Scientist: The target is the bacterial FAD assembly factor SdhE: MNDLETDARRTLWRSRRGLLELDLLLPPFTRARYQLLDAAERAAYRALLEREDTEIWSWLQHRTTPDAPELLSIVEAILRFNTCAAQHAELN

The starting nanobody, numbered sequentially, is: QVQLQESGGGLVQAGGSLRLSCAASGSDYVLLFMGWYRQAPGKQREFVAISGPFGTRVAGSVKGRFTISRDNAKNTVYLQMNSLEPEDTAVYYCNVLTIRGSYWGQGTQVTVSA

The predicted pose of the binder on its target:
Amino acid sequence: MNDLETDARRTLWRSRRGLLELDLLLPPFTRARYQLLDAAERAAYRALLEREDTEIWSWLQHRTTPDAPELLSIVEAILRFNTCAAQHAELN
Amino acid sequence: QVQLQESGGGLVQAGGSLRLSCAASGSDYVLLFMGWYRQAPGKQREFVAISGPFGTRVAGSVKGRFTISRDNAKNTVYLQMNSLEPEDTAVYYCNVLTIRGSYWGQGTQVTVSA
Repeated sequence: MNDLETDARRTLWRSRRGLLELDLLLPPFTRARYQLLDAAERAAYRALLEREDTEIWSWLQHRTTPDAPELLSIVEAILRFNTCAAQHAELN
Repeated sequence: QVQLQESGGGLVQAGGSLRLSCAASGSDYVLLFMGWYRQAPGKQREFVAISGPFGTRVAGSVKGRFTISRDNAKNTVYLQMNSLEPEDTAVYYCNVLTIRGSYWGQGTQVTVSA
């Protein structure tokens, strides 16, 4: 198993949270997109996962804004992924 | 602007059932999540259930008694509440998440008498 695969498995495990809203958004994104991200994007996502659940959820709701542009970029990626999945499900 | 119309609340005896509905209209954006929260008098609003593209989640306090379902063609979410207890008495709020933010209904009262 290469370093990226090991990192992805660990990151997937960390994407499972105690806040149930996040458990619907983060693991699907991690499973589908994490290994397709570049190194800077992966680092930003790992940093996001170190934050508190209520803070992450506040960002995803646009109630607050992340304090770094790379965190904002990854929040938008999470939302776009899940929105595309919702659109695809509606068409099927 | 997303407009949410809740219905189905009311008074029921303990052990009874109610089905809440929440219809969303006026959104130019895909409804990512649709869900339910509740607030009892003097308490903070708490999560009840949520439906998204990759499944549903239900709070532990209502697991096995409440079921969430969604009709995407009607942009409507349902909360089936079975085996109701007096502790379930609260105002139940519908919540919707889009890529632009979250939106809340006005709430519907559920009262469970002993």

Colleague: All structures and outcomes here are computed predictions, not laboratory measurements.

Scientist: Should I expect F54A with I99T to boost binding?

Colleague: No, expect a decline. In the starting binder, Phe54 in CDR2 rests against target Pro28, Phe81 and Ala85, while Ile99 in CDR3 makes a backbone hydrogen bond to target His62. The mutant cannot be placed reliably. Losing the aromatic ring is a plausible cause, but neither mutation is isolated.

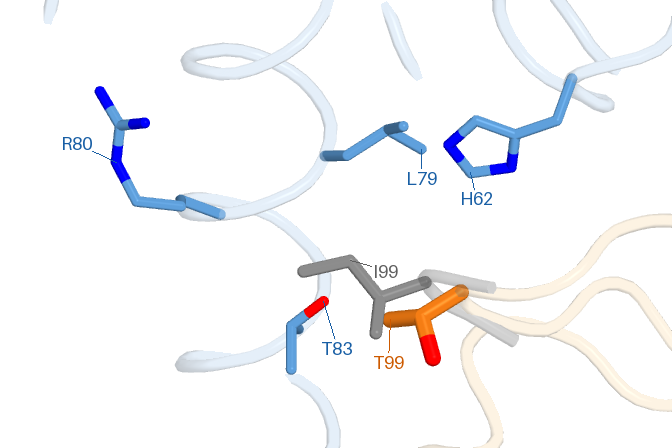
I99T near target His62, Leu79 and Arg80, with the old side chain gray, the new one orange and target residues blue. Only one of the repeated predictions is pictured each time, with dashes for its possible hydrogen bonds; only those that persist from model to model count as bonds in the text.

Scientist: Would P53G with F54Y be worth keeping?

Colleague: No, predicted binding falls sharply. Binder Pro53 normally sits against target Ala85 and Ala86. Glycine may loosen CDR2, and tyrosine brings a hydroxyl to a nonpolar patch, but there is no trustworthy pose to check either idea.

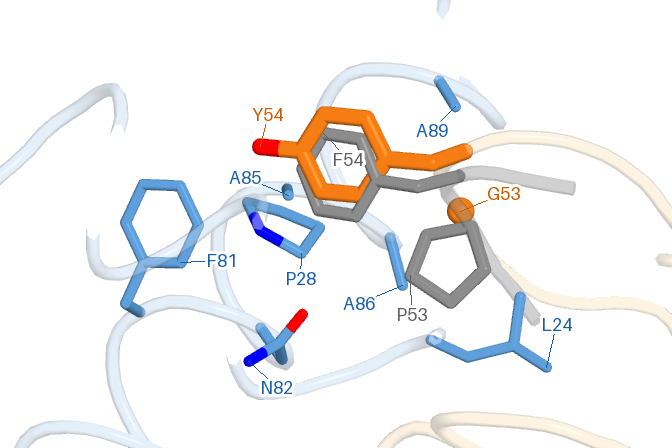
P53G and F54Y near target Pro28, Phe81, Ala85 and Ala86.

Scientist: How do R57L and I99V alter recognition of the target?

Colleague: Predicted recognition worsens. Arg57 in CDR2 originally lies along target Leu20 and Leu24. Both replacements are shorter, and leucine also removes a charge, but their new contacts are uncertain.

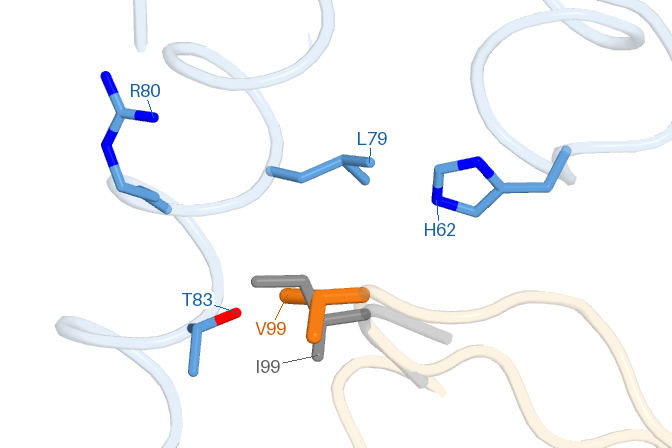
I99V near target His62, Leu79 and Arg80.

Scientist: Should R57D with A59V strengthen binding?

Colleague: No, a decline is predicted. Aspartate would put a short, charged side chain beside target Leu20 and Leu24, which may suit them poorly. Binder Ala59 only grazes target Leu20, and where the valine ends up is unclear.

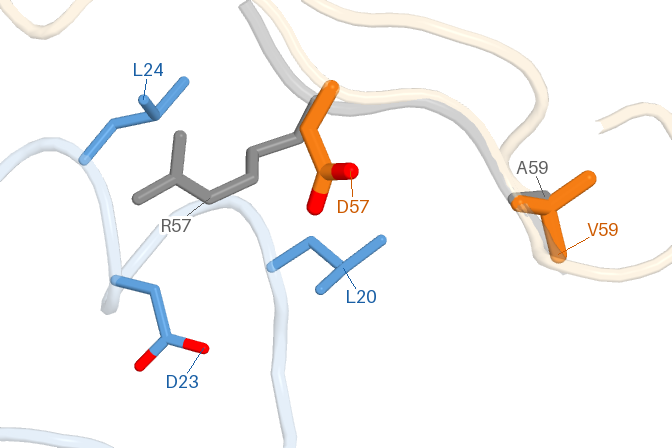
R57D and A59V, laid onto the earlier pose, near target Leu20, Asp23 and Leu24.

Scientist: If G52V and R57L were adopted, would they be worth keeping?

Colleague: No, modelled binding declines. Gly52 in CDR2 just brushes target Leu24, so valine might crowd that spot. Without a dependable pose, that cannot be separated from the loss of binder Arg57.

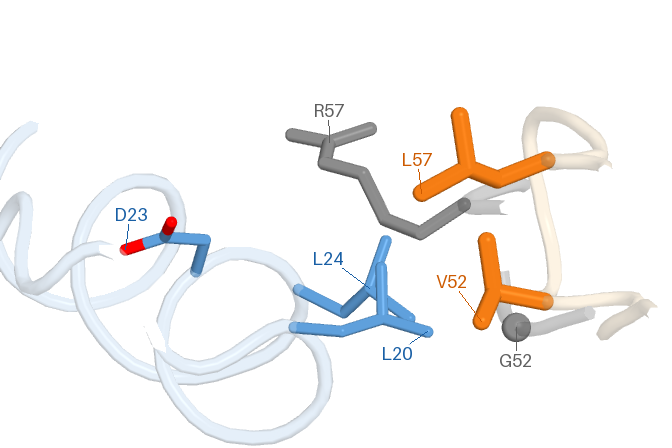
G52V and R57L near target Leu20, Asp23 and Leu24.

Scientist: What do P53S and S102Q do to recognition?

Colleague: It is predicted to worsen. Ser102 in CDR3 originally hydrogen-bonds to target Gln61. Glutamine may be too long for that bond, and serine lacks the ring that binder Pro53 sets against the target helix. The mutant's placement is unresolved.

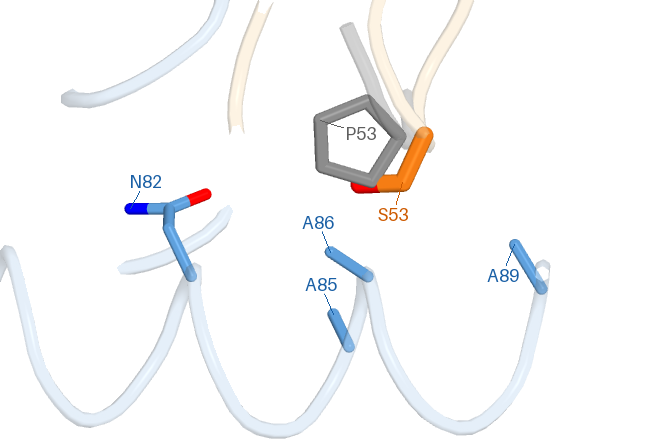
P53S near target Ala85 and Ala86.

Scientist: Should I expect a boost from V30E with L32Y?

Colleague: No, expect a large decline. In CDR1, Val30 contacts target Thr83, Ala86 and Gln87, and Leu32 contacts target Asn82. Added charge and bulk may fit this helix badly, though no reliable pose emerges. The starting design remains the incumbent.

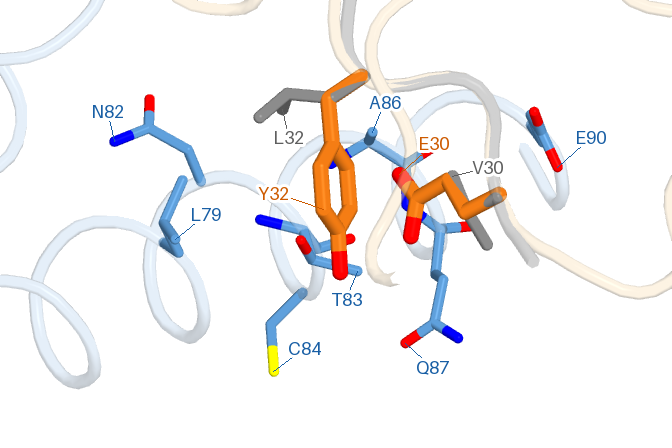
V30E and L32Y, laid onto the earlier pose, near target Asn82, Thr83, Ala86 and Gln87.

Scientist: Would V30P with L97V be worth adopting?

Colleague: Yes, predicted binding improves greatly, and this becomes the incumbent. Binder Pro30 keeps target Thr83 and Gln87 but drops Ala86. In CDR3, Val97 keeps target Gln61 but drops Trp57, which binder Tyr37 and Ile50 now engage. Binder Phe33 gains target Asn82 and loses Leu24, and binder Ser102 loses its hydrogen bond. These trades do not clearly explain the gain, though proline may steady CDR1.

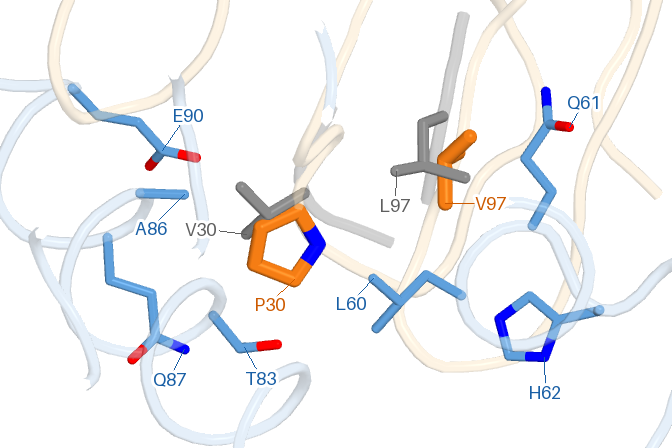
V30P and L97V near target Gln61, Thr83 and Gln87.

Scientist: How do L32I and F33L change recognition?

Colleague: Predicted recognition improves, so both carry forward. Binder Leu32 touches target Thr83 at this stage, whereas Ile32 reaches Asn82 too. Binder Leu33 keeps target Leu25 and exchanges Asn82 for Trp57, which binder Tyr37 and Ile50 release. The two aliphatic side chains may fit the helices better as a pair.

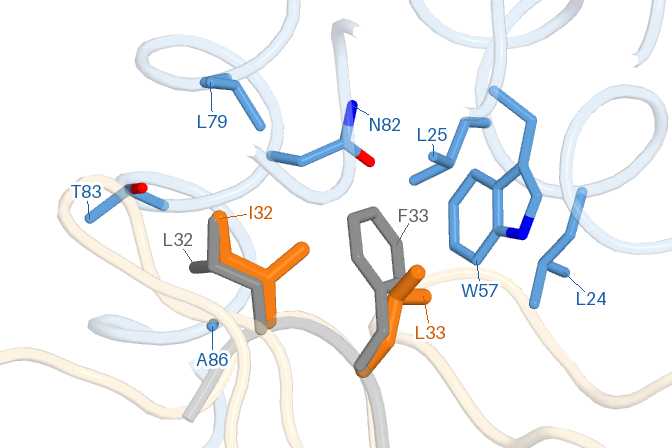
L32I and F33L near target Leu25, Trp57, Asn82 and Thr83.

Scientist: Should V97L with R100N boost binding?

Colleague: Yes, a boost is predicted, making this the incumbent. Restored binder Leu97 reaches target Trp57 as well as Gln61. Binder Ser102 regains its bond to target Gln61, and binder Ile50 its contact with target Leu24, although two CDR3 backbone bonds to target His62 go. Binder position 100 only skims His62 either way, so leucine's reach is the likelier, though unproven, cause.

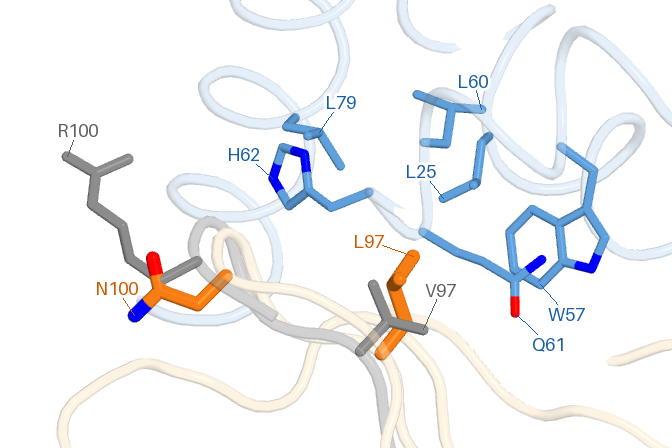
V97L and R100N near target Trp57, Gln61 and His62.

Scientist: Would I32P with R57Y be worth keeping?

Colleague: No, computed binding drops steeply. The incumbent's Arg57 forms a salt bridge with target Asp23; tyrosine keeps the neighbouring leucine contacts but offers that acid a neutral hydrogen bond. Binder Pro32 retains target Asn82 and Thr83, while binder Pro30 loses Thr83. The missing charge or a strained CDR1 could be responsible.

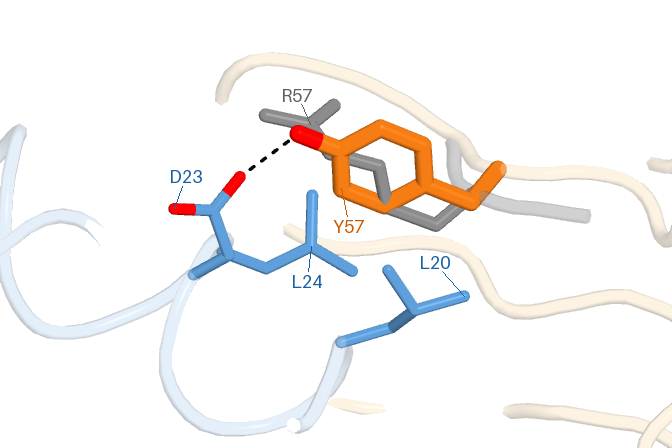
R57Y near target Leu20, Asp23 and Leu24.

Scientist: How do T56N and V58I affect recognition?

Colleague: Predicted recognition is essentially unchanged, and the incumbent stays. These CDR2 positions only graze target Leu24 and Leu20, respectively, before and after, which probably explains their tolerance.

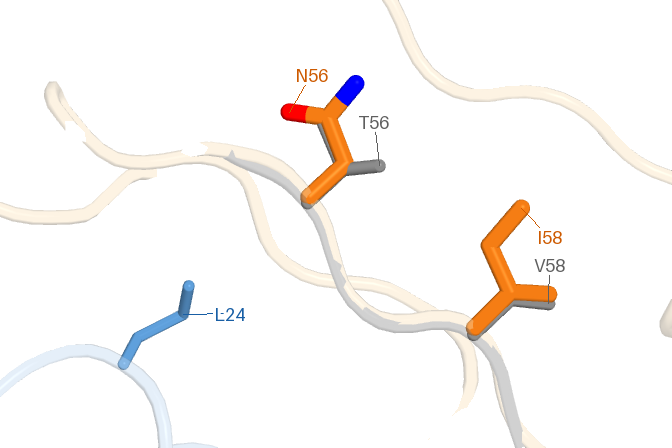
T56N and V58I near target Leu24.

Scientist: Should I expect G55M with L97V to help binding?

Colleague: No, expect a large decline. Met55 in CDR2 presses on target Leu24, which glycine hardly reaches. Binder Val97 loses its close packing with target Trp57 and Gln61, and binder Ser102 loses its hydrogen bond, although two backbone bonds to target His62 return. Since Val97 also appears in a much improved mutant, replacing glycine may be the larger problem, or valine's effect may depend on context.

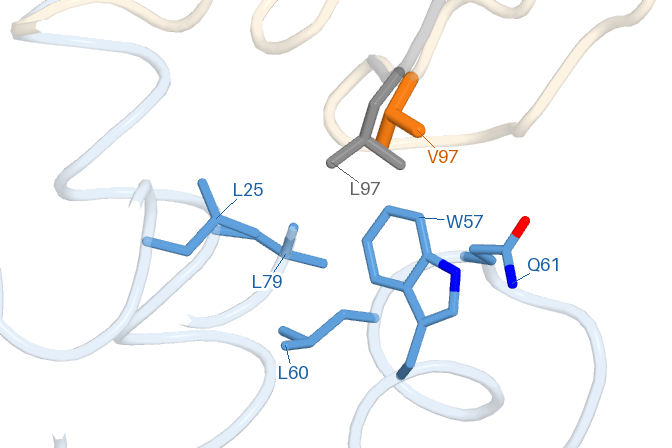
L97V near target Trp57, Leu60 and Gln61.

Scientist: If R57T and S102D were adopted, would they be worth keeping?

Colleague: No, predicted binding is far weaker. Binder Thr57 still contacts target Leu20 and Leu24 but cannot form the salt bridge with Asp23, and framework Phe47 loses target Glu21. Binder Asp102 preserves the bond to target Gln61. That points toward the lost salt bridge, although the added negative charge may contribute.

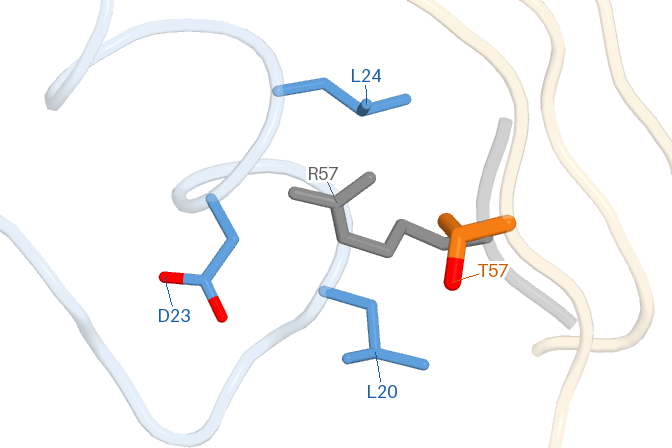
R57T near target Leu20, Asp23 and Leu24.

Scientist: How do F54Y and N100T alter recognition?

Colleague: It barely changes in the prediction, so neither carries forward. Binder Tyr54 covers target Pro28, Phe81 and Ala85 as phenylalanine does, and binder Thr100 stays at the fringe of target His62. This casts suspicion on P53G in the earlier pairing with F54Y, though the background differs.

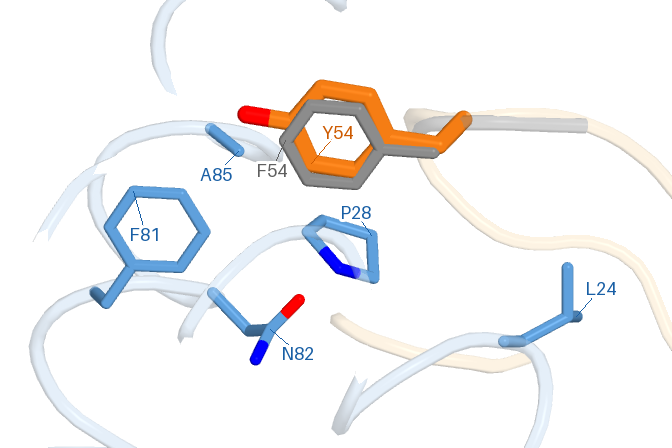
F54Y near target Pro28, Phe81 and Ala85.

Scientist: Should L33I with G52I improve binding?

Colleague: No, a steep decline is expected. Binder Ile33 keeps target Leu25 but trades Leu24 and Trp57 for Glu21. Binder Ile52 now leans on target Leu24, while binder Phe47 and Ile50 lose target Glu21. Branching near the backbone at either site may disturb the fit.

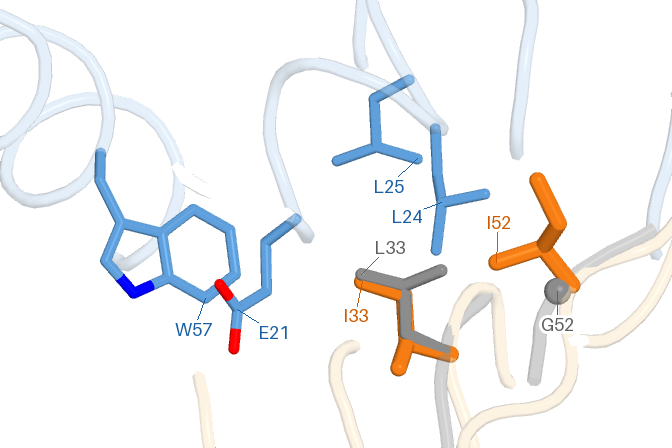
L33I and G52I near target Glu21, Leu24, Leu25 and Trp57.

Scientist: Would P53A with G55I be worth adopting?

Colleague: No, modelled binding declines greatly. Binder Ala53 keeps target Ala85 but loses Ala86. Binder Ile55 settles against target Leu24, which binder Arg57 no longer contacts. Removing proline and glycine may reshape CDR2 and displace useful packing.

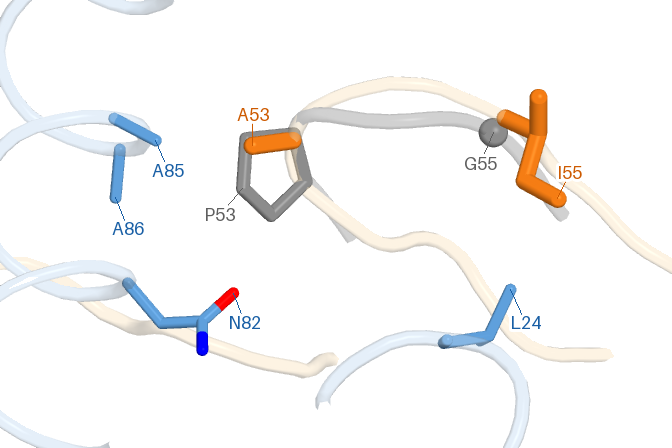
P53A and G55I near target Leu24, Ala85 and Ala86.

Scientist: Which design comes out best overall?

Colleague: The incumbent carrying V30P, L32I, F33L and R100N, which is predicted to bind far better than the start: QVQLQESGGGLVQAGGSLRLSCAASGSDYPLILMGWYRQAPGKQREFVAISGPFGTRVAGSVKGRFTISRDNAKNTVYLQMNSLEPEDTAVYYCNVLTINGSYWGQGTQVTVSA

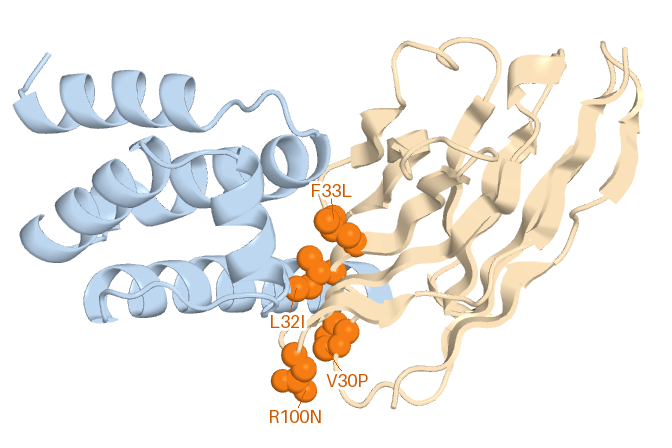
The final complex, with the target pale blue, the binder pale orange and side chains that differ from the start as orange spheres.

Scientist: What does this target want from a binder?

Colleague: The predictions favor closely fitted nonpolar side chains against its helices. Binder Pro30, Ile32 and Pro53 line the target stretch from Asn82 to Gln87. Binder Leu33 and Leu97 share target Trp57, binder Phe47 and Ile50 cover target Leu20, Glu21 and Leu24, and either phenylalanine or tyrosine at binder position 54 suits target Pro28 and Phe81.

Among polar contacts, they favor binder Arg57, which both lies along target Leu20 and Leu24 and pairs with Asp23. The best design also keeps hydrogen bonds from binder Tyr37, Ser102 and the Ile99 backbone to target Glu21, Gln61 and His62, respectively. Binder positions 56, 58 and 100 appear tolerant.

They disfavor replacing binder Arg57 or Pro53, or putting bulky residues at Gly52 or Gly55, even when that adds a contact. Every mutant carries two mutations, so these preferences for single positions remain inferences.